Researcher: The target is a recombinase family protein from a Planctomycetaceae bacterium, possibly a single domain of it. The site is a patch of helices and neighbouring loops, and the binder is a nanobody, numbered sequentially.

Target: MNHKQPIRPAIYVRASSKGPVGTGAIASQVDALRARIRQDDLVLEGSFCFIDEGASGISSHRPALDRLRDQVAMGAVDRIYVHSPDRLAWNRDDYVLIIDDFQHFGIEIIFIDQALKGGPVEKPL

Starting nanobody: QVQLQESGGGLVQAGGSLRLSCAASGRTFSIPIMGWYRQAPGKERELVATIISEEGTEYADSVRGRFTIARDNAKNTVYLQMNSLNPEDTAVYYCNALWVSIRPGEKFDYWGQGTQVTVSS

In silico complex, binder last:
Amino acid sequence: MNHKQPIRPAIYVRASSKGPVGTGAIASQVDALRARIRQDDLVLEGSFCFIDEGASGISSHRPALDRLRDQVAMGAVDRIYVHSPDRLAWNRDDYVLIIDDFQHFGIEIIFIDQALKGGPVEKPL
Amino acid sequence: QVQLQESGGGLVQAGGSLRLSCAASGRTFSIPIMGWYRQAPGKERELVATIISEEGTEYADSVRGRFTIARDNAKNTVYLQMNSLNPEDTAVYYCNALWVSIRPGEKFDYWGQGTQVTVSS
Repeated sequence: MNHKQPIRPAIYVRASSKGPVGTGAIASQVDALRARIRQDDLVLEGSFCFIDEGASGISSHRPALDRLRDQVAMGAVDRIYVHSPDRLAWNRDDYVLIIDDFQHFGIEIIFIDQALKGGPVEKPL
Repeated sequence: QVQLQESGGGLVQAGGSLRLSCAASGRTFSIPIMGWYRQAPGKERELVATIISEEGTEYADSVRGRFTIARDNAKNTVYLQMNSLNPEDTAVYYCNALWVSIRPGEKFDYWGQGTQVTVSS
């Protein structure tokens, strides 16, 4: 029974391409992600808040995502909270690659725009 | 279990338009990736369009500018608006949904039964 290591969360936030108010959209995402982490009885360290303020889903320049991937590879993160899947990737191929990479390192990913009950209800353990 | 229900296929004259719909149903509703694929007789199934949430759209080169994918997240429904149809668009169109479990390593790739689109010259 491995009860000595609590889950270490991180959040990833990206500005929406649809709004001119990037700071407001970012703050709203951060607030929602922090609230969900509190609901899960976890504590978010400030250094594990990864934000790409000027990036769109089309842009290849996402330095905060790059830093998050580095932390994942170093084994510093157990769970990543994201508002919605289009924050992580702009197209299907990139989405699958990013998700597969995080899951390869044993990372759980939570999209808070989705109501999930621990997975598909028709597939028991 | 997710079930995909396609509609909107049929016979249309070249230059015409059709709108396909695909509703996802089941007790797990937030499906991050939905899309459309097609298979013409004697050919392999090919990508037509995909959408991640509302901002992440991708199109096959052969349909770019003519087809538009959109989704209604409240209904878990994806749409394909097909304009300027030509006979080469004739195929069975399949709805696809990729669901990723919150558990690491679990992914579920769902397919509809397909809807026929036939474009006559």

Modeller: All structures and binding outcomes here are computed predictions, not measurements.

Researcher: Does pairing Glu55Lys with Thr57Asn in CDR2 weaken or strengthen the predicted association?

Modeller: It weakens it, and no reliable pose emerges. The binder's Glu55 hydrogen-bonds to the target's Ser16 and Ser17 and forms a salt bridge with Arg87, while Thr57 only grazes the target's Trp90. Lysine would face Arg87 with a like charge, a plausible cause, though neither mutation is tested alone.

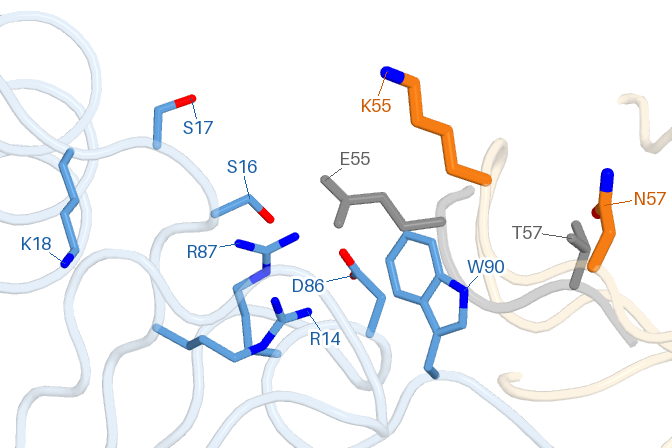
Glu55Lys and Thr57Asn near the target's Ser16, Ser17, Arg87 and Trp90, with old side chains gray, new ones orange and target residues blue. Throughout, dashed lines are the polar contacts of just the one model drawn; the text goes by what most predictions agree on, which may be fewer bonds.

Researcher: How does Pro32Asn in CDR1, with Glu58Asp, fare against the baseline?

Modeller: About equally in the prediction, so neither is kept. Asn32 retains proline's contact with the target's Pro85 and adds a hydrogen bond to Tyr95, but the binder's Val100 loses that tyrosine as Leu98 picks it up. Asp58 rests against the target's Asn91, as glutamate does.

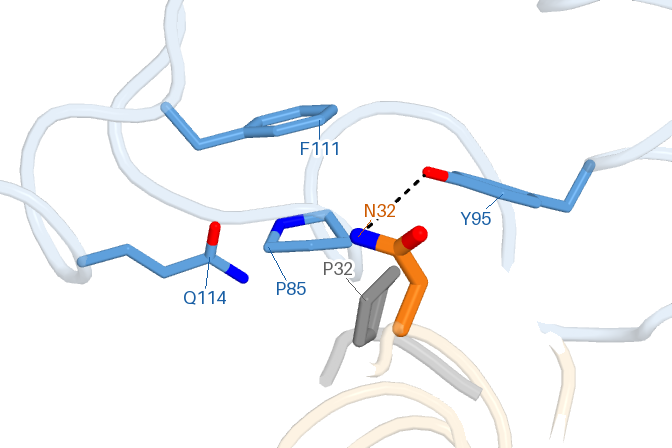
Pro32Asn beside the target's Pro85 and Tyr95.

Researcher: Which way does affinity move with Ile52Tyr and, in CDR3, Ile102Met?

Modeller: Predicted affinity moves downward, with no dependable placement. Ile52 nestles among the target's Pro85, Asp86, Ala89, Asn91 and Tyr95, where an aromatic ring may be too bulky. Methionine could also disturb Ile102's contacts with the target's Ile110 and Leu116.

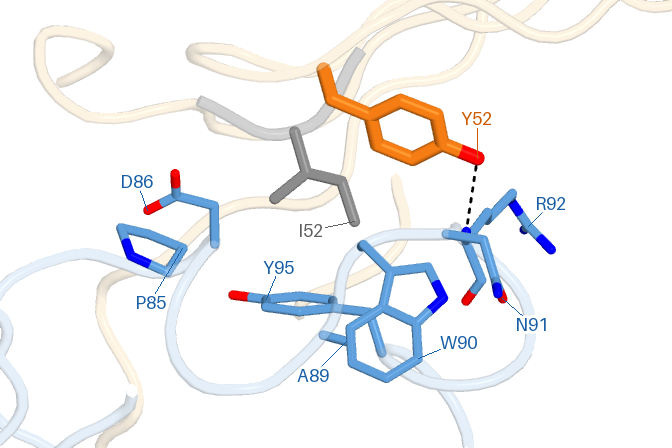
Ile52Tyr among the target's Pro85, Asp86, Ala89, Asn91 and Tyr95.

Researcher: Do Gly56Val and Glu58Tyr weaken or strengthen binding?

Modeller: They are predicted to weaken it, leaving the pose uncertain. Gly56 skims the target's Trp90, and Glu58 lies against Asn91. Both replacements add bulk, and valine restricts the backbone more than glycine, which CDR2 may not accommodate.

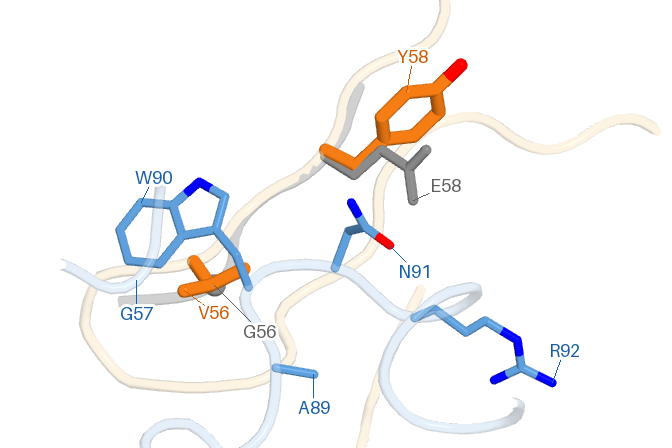
Gly56Val and Glu58Tyr near the target's Trp90 and Asn91, with the variant laid onto the earlier design's pose.

Researcher: What do Ser30Leu and Gly56Met do to the association?

Modeller: The modelled association weakens, again without a trustworthy pose. Leucine replaces a small polar residue against the target's Gln114. Both variants lacking Gly56 lose ground, suggesting that glycine suits the loop, though each carries another mutation.

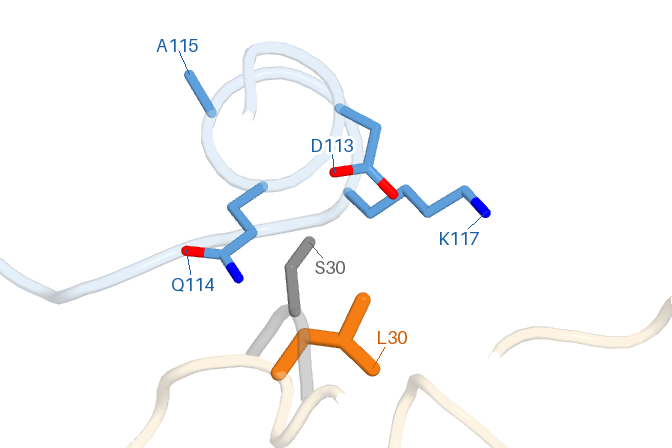
Ser30Leu near the target's Gln114 and Lys117.

Researcher: How does Ser30Thr with Val100Tyr compare?

Modeller: It fares better in the prediction and becomes the baseline. Thr30 makes a backbone hydrogen bond with the target's Gln114, where serine simply touches. Tyr100 extends valine's contact with the target's Tyr95 to Ile99 and Asp100, and hydrogen-bonds to that aspartate. Broader coverage of the helix probably helps, but the mutations share the credit.

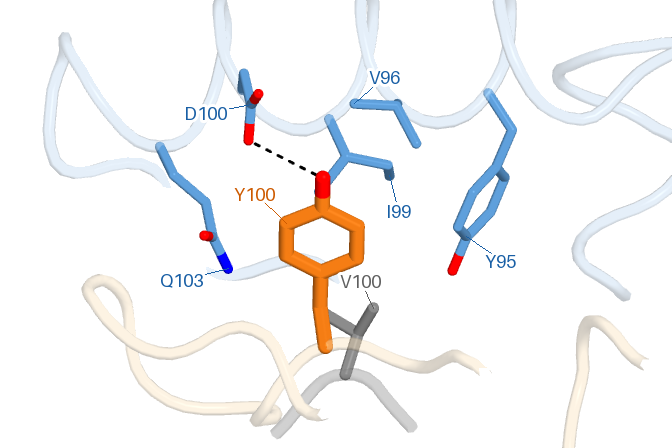
Val100Tyr against the target's Tyr95, Ile99 and Asp100.

Researcher: Where does affinity go with Ile52Pro and Gly105Tyr?

Modeller: Predicted affinity stays about level, and the baseline stands. The pose shifts: Pro52 keeps the target's Trp90 but gives up Pro85, Ala89 and Tyr95, while Tyr105 merely brushes Asp100 and Gln103. The binder's Ile33 and Thr50 gain contact with Trp90, perhaps offsetting CDR1's lost hold on Gln114, Pro85 and Tyr95.

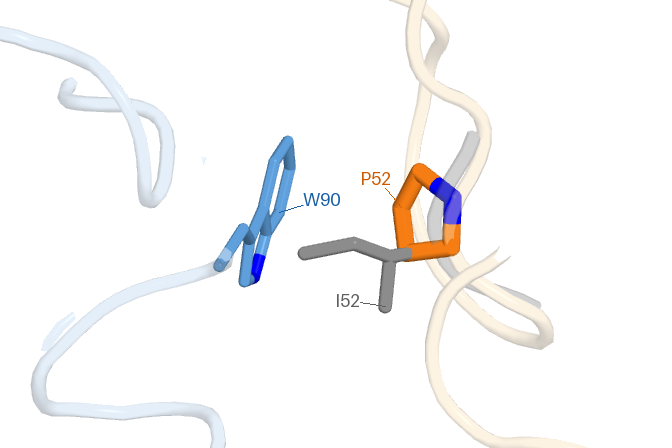
Ile52Pro beside the target's Trp90, with the old binder laid onto the new pose.

Researcher: Is binding weaker or stronger with Thr57Ala and Asp109Leu?

Modeller: Weaker, as computed. Position 57 grazes the target's Trp90 either way, but CDR3's Asp109 forms a salt bridge with the target's Arg92, which leucine hardly reaches. Losing that charge pair is the likely cost, and CDR3 also sheds some packing against the target's Asp100 and Gln103.

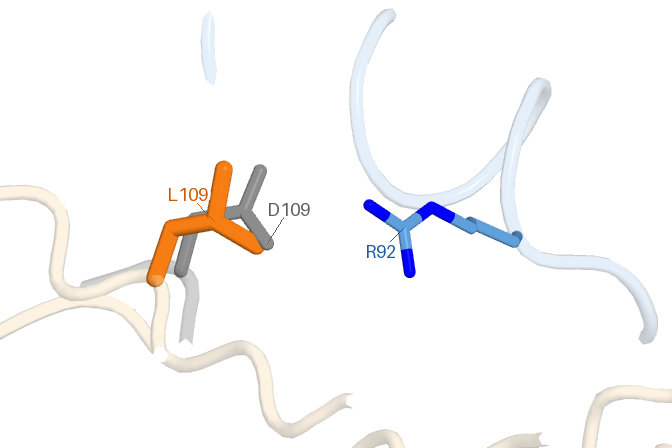
Asp109Leu beside the target's Arg92.

Researcher: Does Met34Leu with Tyr100Leu loosen or tighten the association?

Modeller: It is predicted to loosen it, with no convincing pose. Leucine cannot make tyrosine's side-chain hydrogen bond to the target's Asp100. However, Met34 has no steady target contact and may support the nanobody's fold, so the contacts cannot identify the cause.

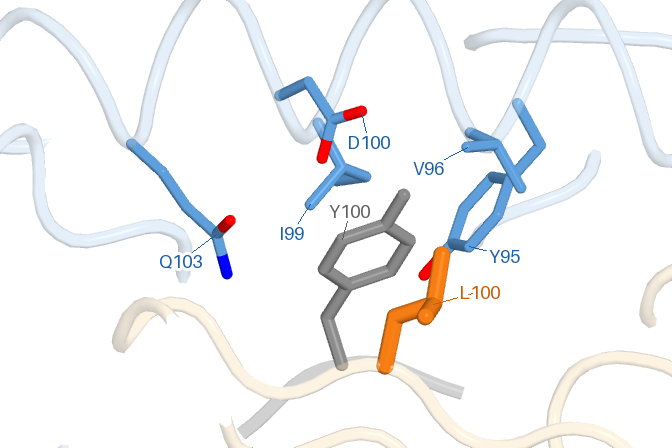
Tyr100Leu near the target's Tyr95, Ile99 and Asp100.

Researcher: How does Glu58Asp fare when paired with Trp99Leu?

Modeller: Far better in the prediction, and both enter the baseline. Asp58 still meets the target's Asn91, and Leu99 lightly touches Leu125, where tryptophan has no steady partner. The binder's Pro32 gains contact with the target's Leu125, and Leu98 with Arg92. Since Glu58Asp brings no net gain alongside Pro32Asn, removing the bulky tryptophan may matter more, though these modest contact changes hardly explain so large a gain.

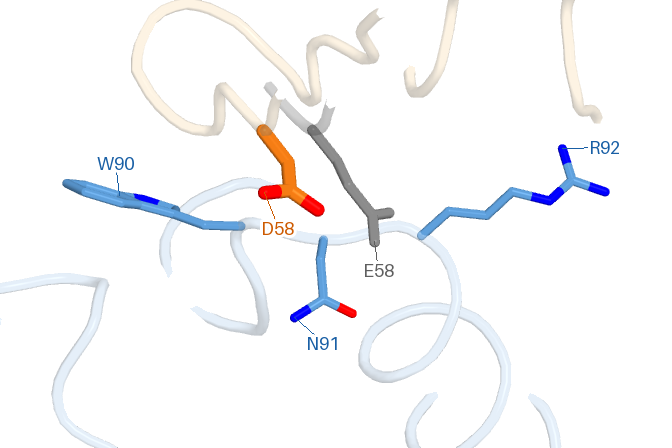
Glu58Asp near the target's Trp90, Asn91 and Arg92.

Researcher: Which direction does affinity take with Thr28Asp and Lys107His?

Modeller: Steeply downward in the prediction, and the pose becomes unreliable. Thr28 has no lasting target contact, but CDR3's Lys107 forms a salt bridge with the target's Asp100. Histidine is shorter and mostly neutral, so it probably cannot substitute, although the new CDR1 charge may also contribute.

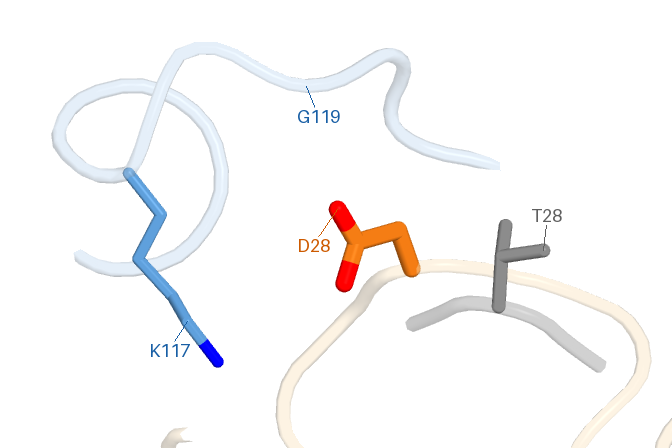
Thr28Asp near the target's Lys117 and Gly119.

Researcher: Do Arg27Lys and Ile52Val weaken or strengthen binding?

Modeller: They weaken predicted binding. Neither residue at position 27 holds a steady contact. Val52 keeps the target's Pro85, Asp86 and Asn91 but loses Ala89, Trp90 and Tyr95, and the binder's Glu55 also loses Trp90. In this pose, isoleucine's extra carbon seems to fill useful space.

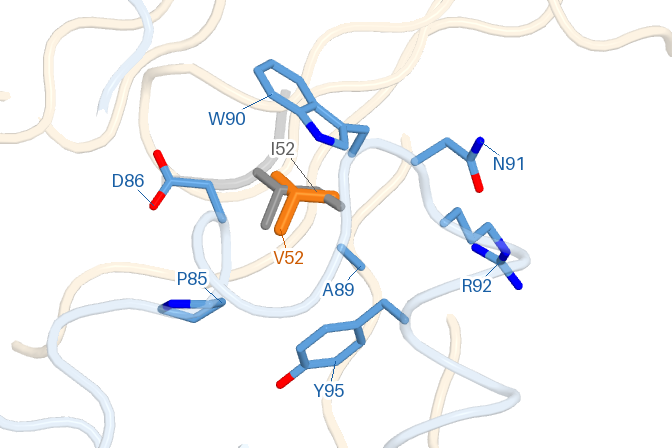
Ile52Val among the target's Pro85, Ala89, Trp90 and Tyr95.

Researcher: What happens to the association with Thr57Glu and Ile102Val?

Modeller: It is expected to weaken. The pose shifts, and Val102 trades a faint touch on the target's Lys123 for contacts with Ile99 and Gln103 and a backbone hydrogen bond to Ile109. Meanwhile, the binder's Glu57 and Glu55 leave the target's Trp90, and Pro32 leaves Leu125. The new contacts apparently fail to repay those losses.

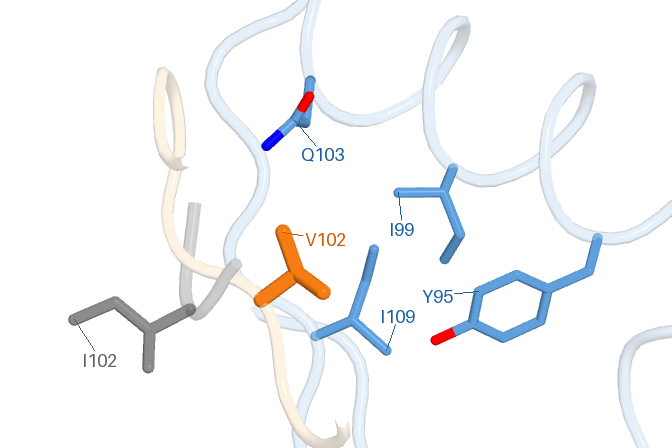
Ile102Val near the target's Ile99, Gln103 and Ile109, with the old binder laid onto the new pose.

Researcher: How does Ser53Ala with Tyr110Pro stand against the baseline?

Modeller: It fares far worse in the prediction, with no credible placement. Ser53 hydrogen-bonds to the backbone of the target's Asp86, and alanine lacks the hydroxyl for that. The binder's Tyr110 has no steady target contact, but proline could distort the base of CDR3, so either may be responsible.

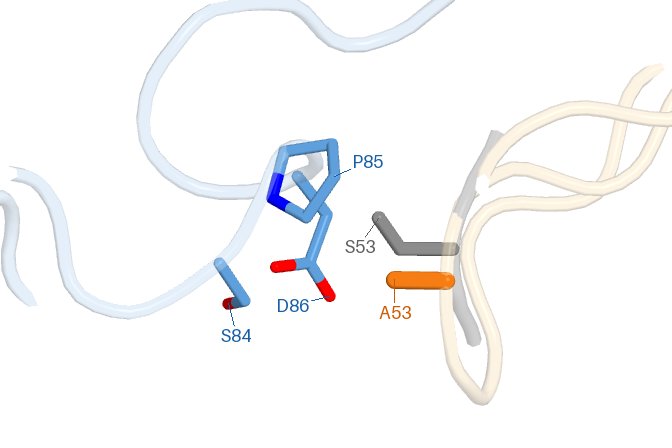
Ser53Ala beside the target's Pro85 and Asp86.

Researcher: Which way does affinity move with Tyr100Leu and Arg103Ile?

Modeller: Predicted affinity moves upward, and both are kept. Leu100 gives up the target's Asp100 but retains Tyr95, Ile99 and Leu125, adding Val96 and a backbone hydrogen bond to Leu125. The binder's position 103 only skims the target's Gln103 either way, while Asp58 now hydrogen-bonds to Asn91. Leucine plausibly suits this hydrophobic patch, but it loses ground with Met34Leu on an earlier baseline, so its value seems to depend on the accompanying residues.

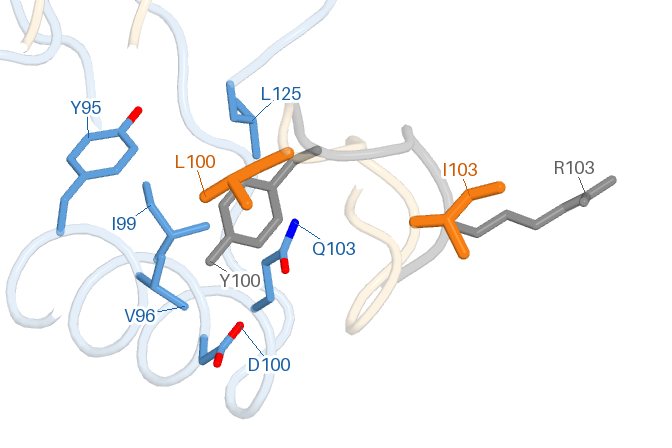
Tyr100Leu and Arg103Ile near the target's Tyr95, Val96, Ile99, Gln103 and Leu125.

Researcher: Which design comes out best overall?

Modeller: That one, carrying Ser30Thr, Glu58Asp, Trp99Leu, Val100Leu and Arg103Ile relative to the start. It is predicted to bind far better than the starting nanobody, with a confidently modelled interface.

Final nanobody: QVQLQESGGGLVQAGGSLRLSCAASGRTFTIPIMGWYRQAPGKERELVATIISEEGTDYADSVRGRFTIARDNAKNTVYLQMNSLNPEDTAVYYCNALLLSIIPGEKFDYWGQGTQVTVSS

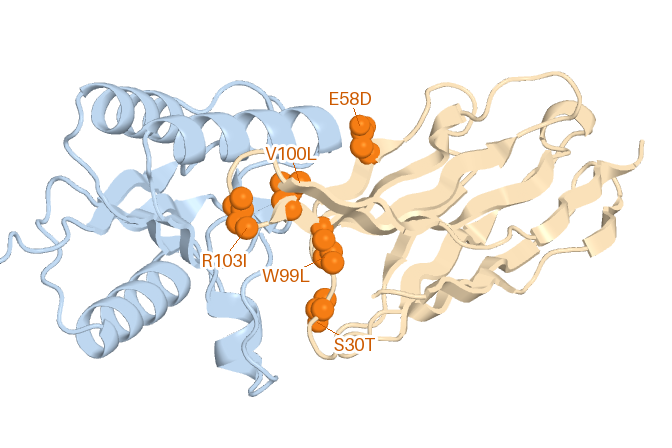
The whole final complex, with the target pale blue, the binder pale orange and side chains that differ from the start as orange spheres.

Researcher: What does this target want from a binder?

Modeller: The predictions favor hydrophobic side chains that fit closely: Ile52 against the target's Pro85, Trp90 and Tyr95, and Leu100 against Tyr95, Val96, Ile99 and Leu125. Around them they favor polar partners: Thr30 by the target's Gln114, Ser53 for the Asp86 backbone, Glu55 for Ser16 and Arg87, Asp58 for Asn91, and Asp109 for Arg92.

With the caution that every mutation comes paired, they favor keeping the binder's Gly56 and Lys107 and using leucine rather than tryptophan at 99. They disfavor tyrosine or valine at 52, reversing the charge at 55, removing it at 109, and proline at the base of CDR3.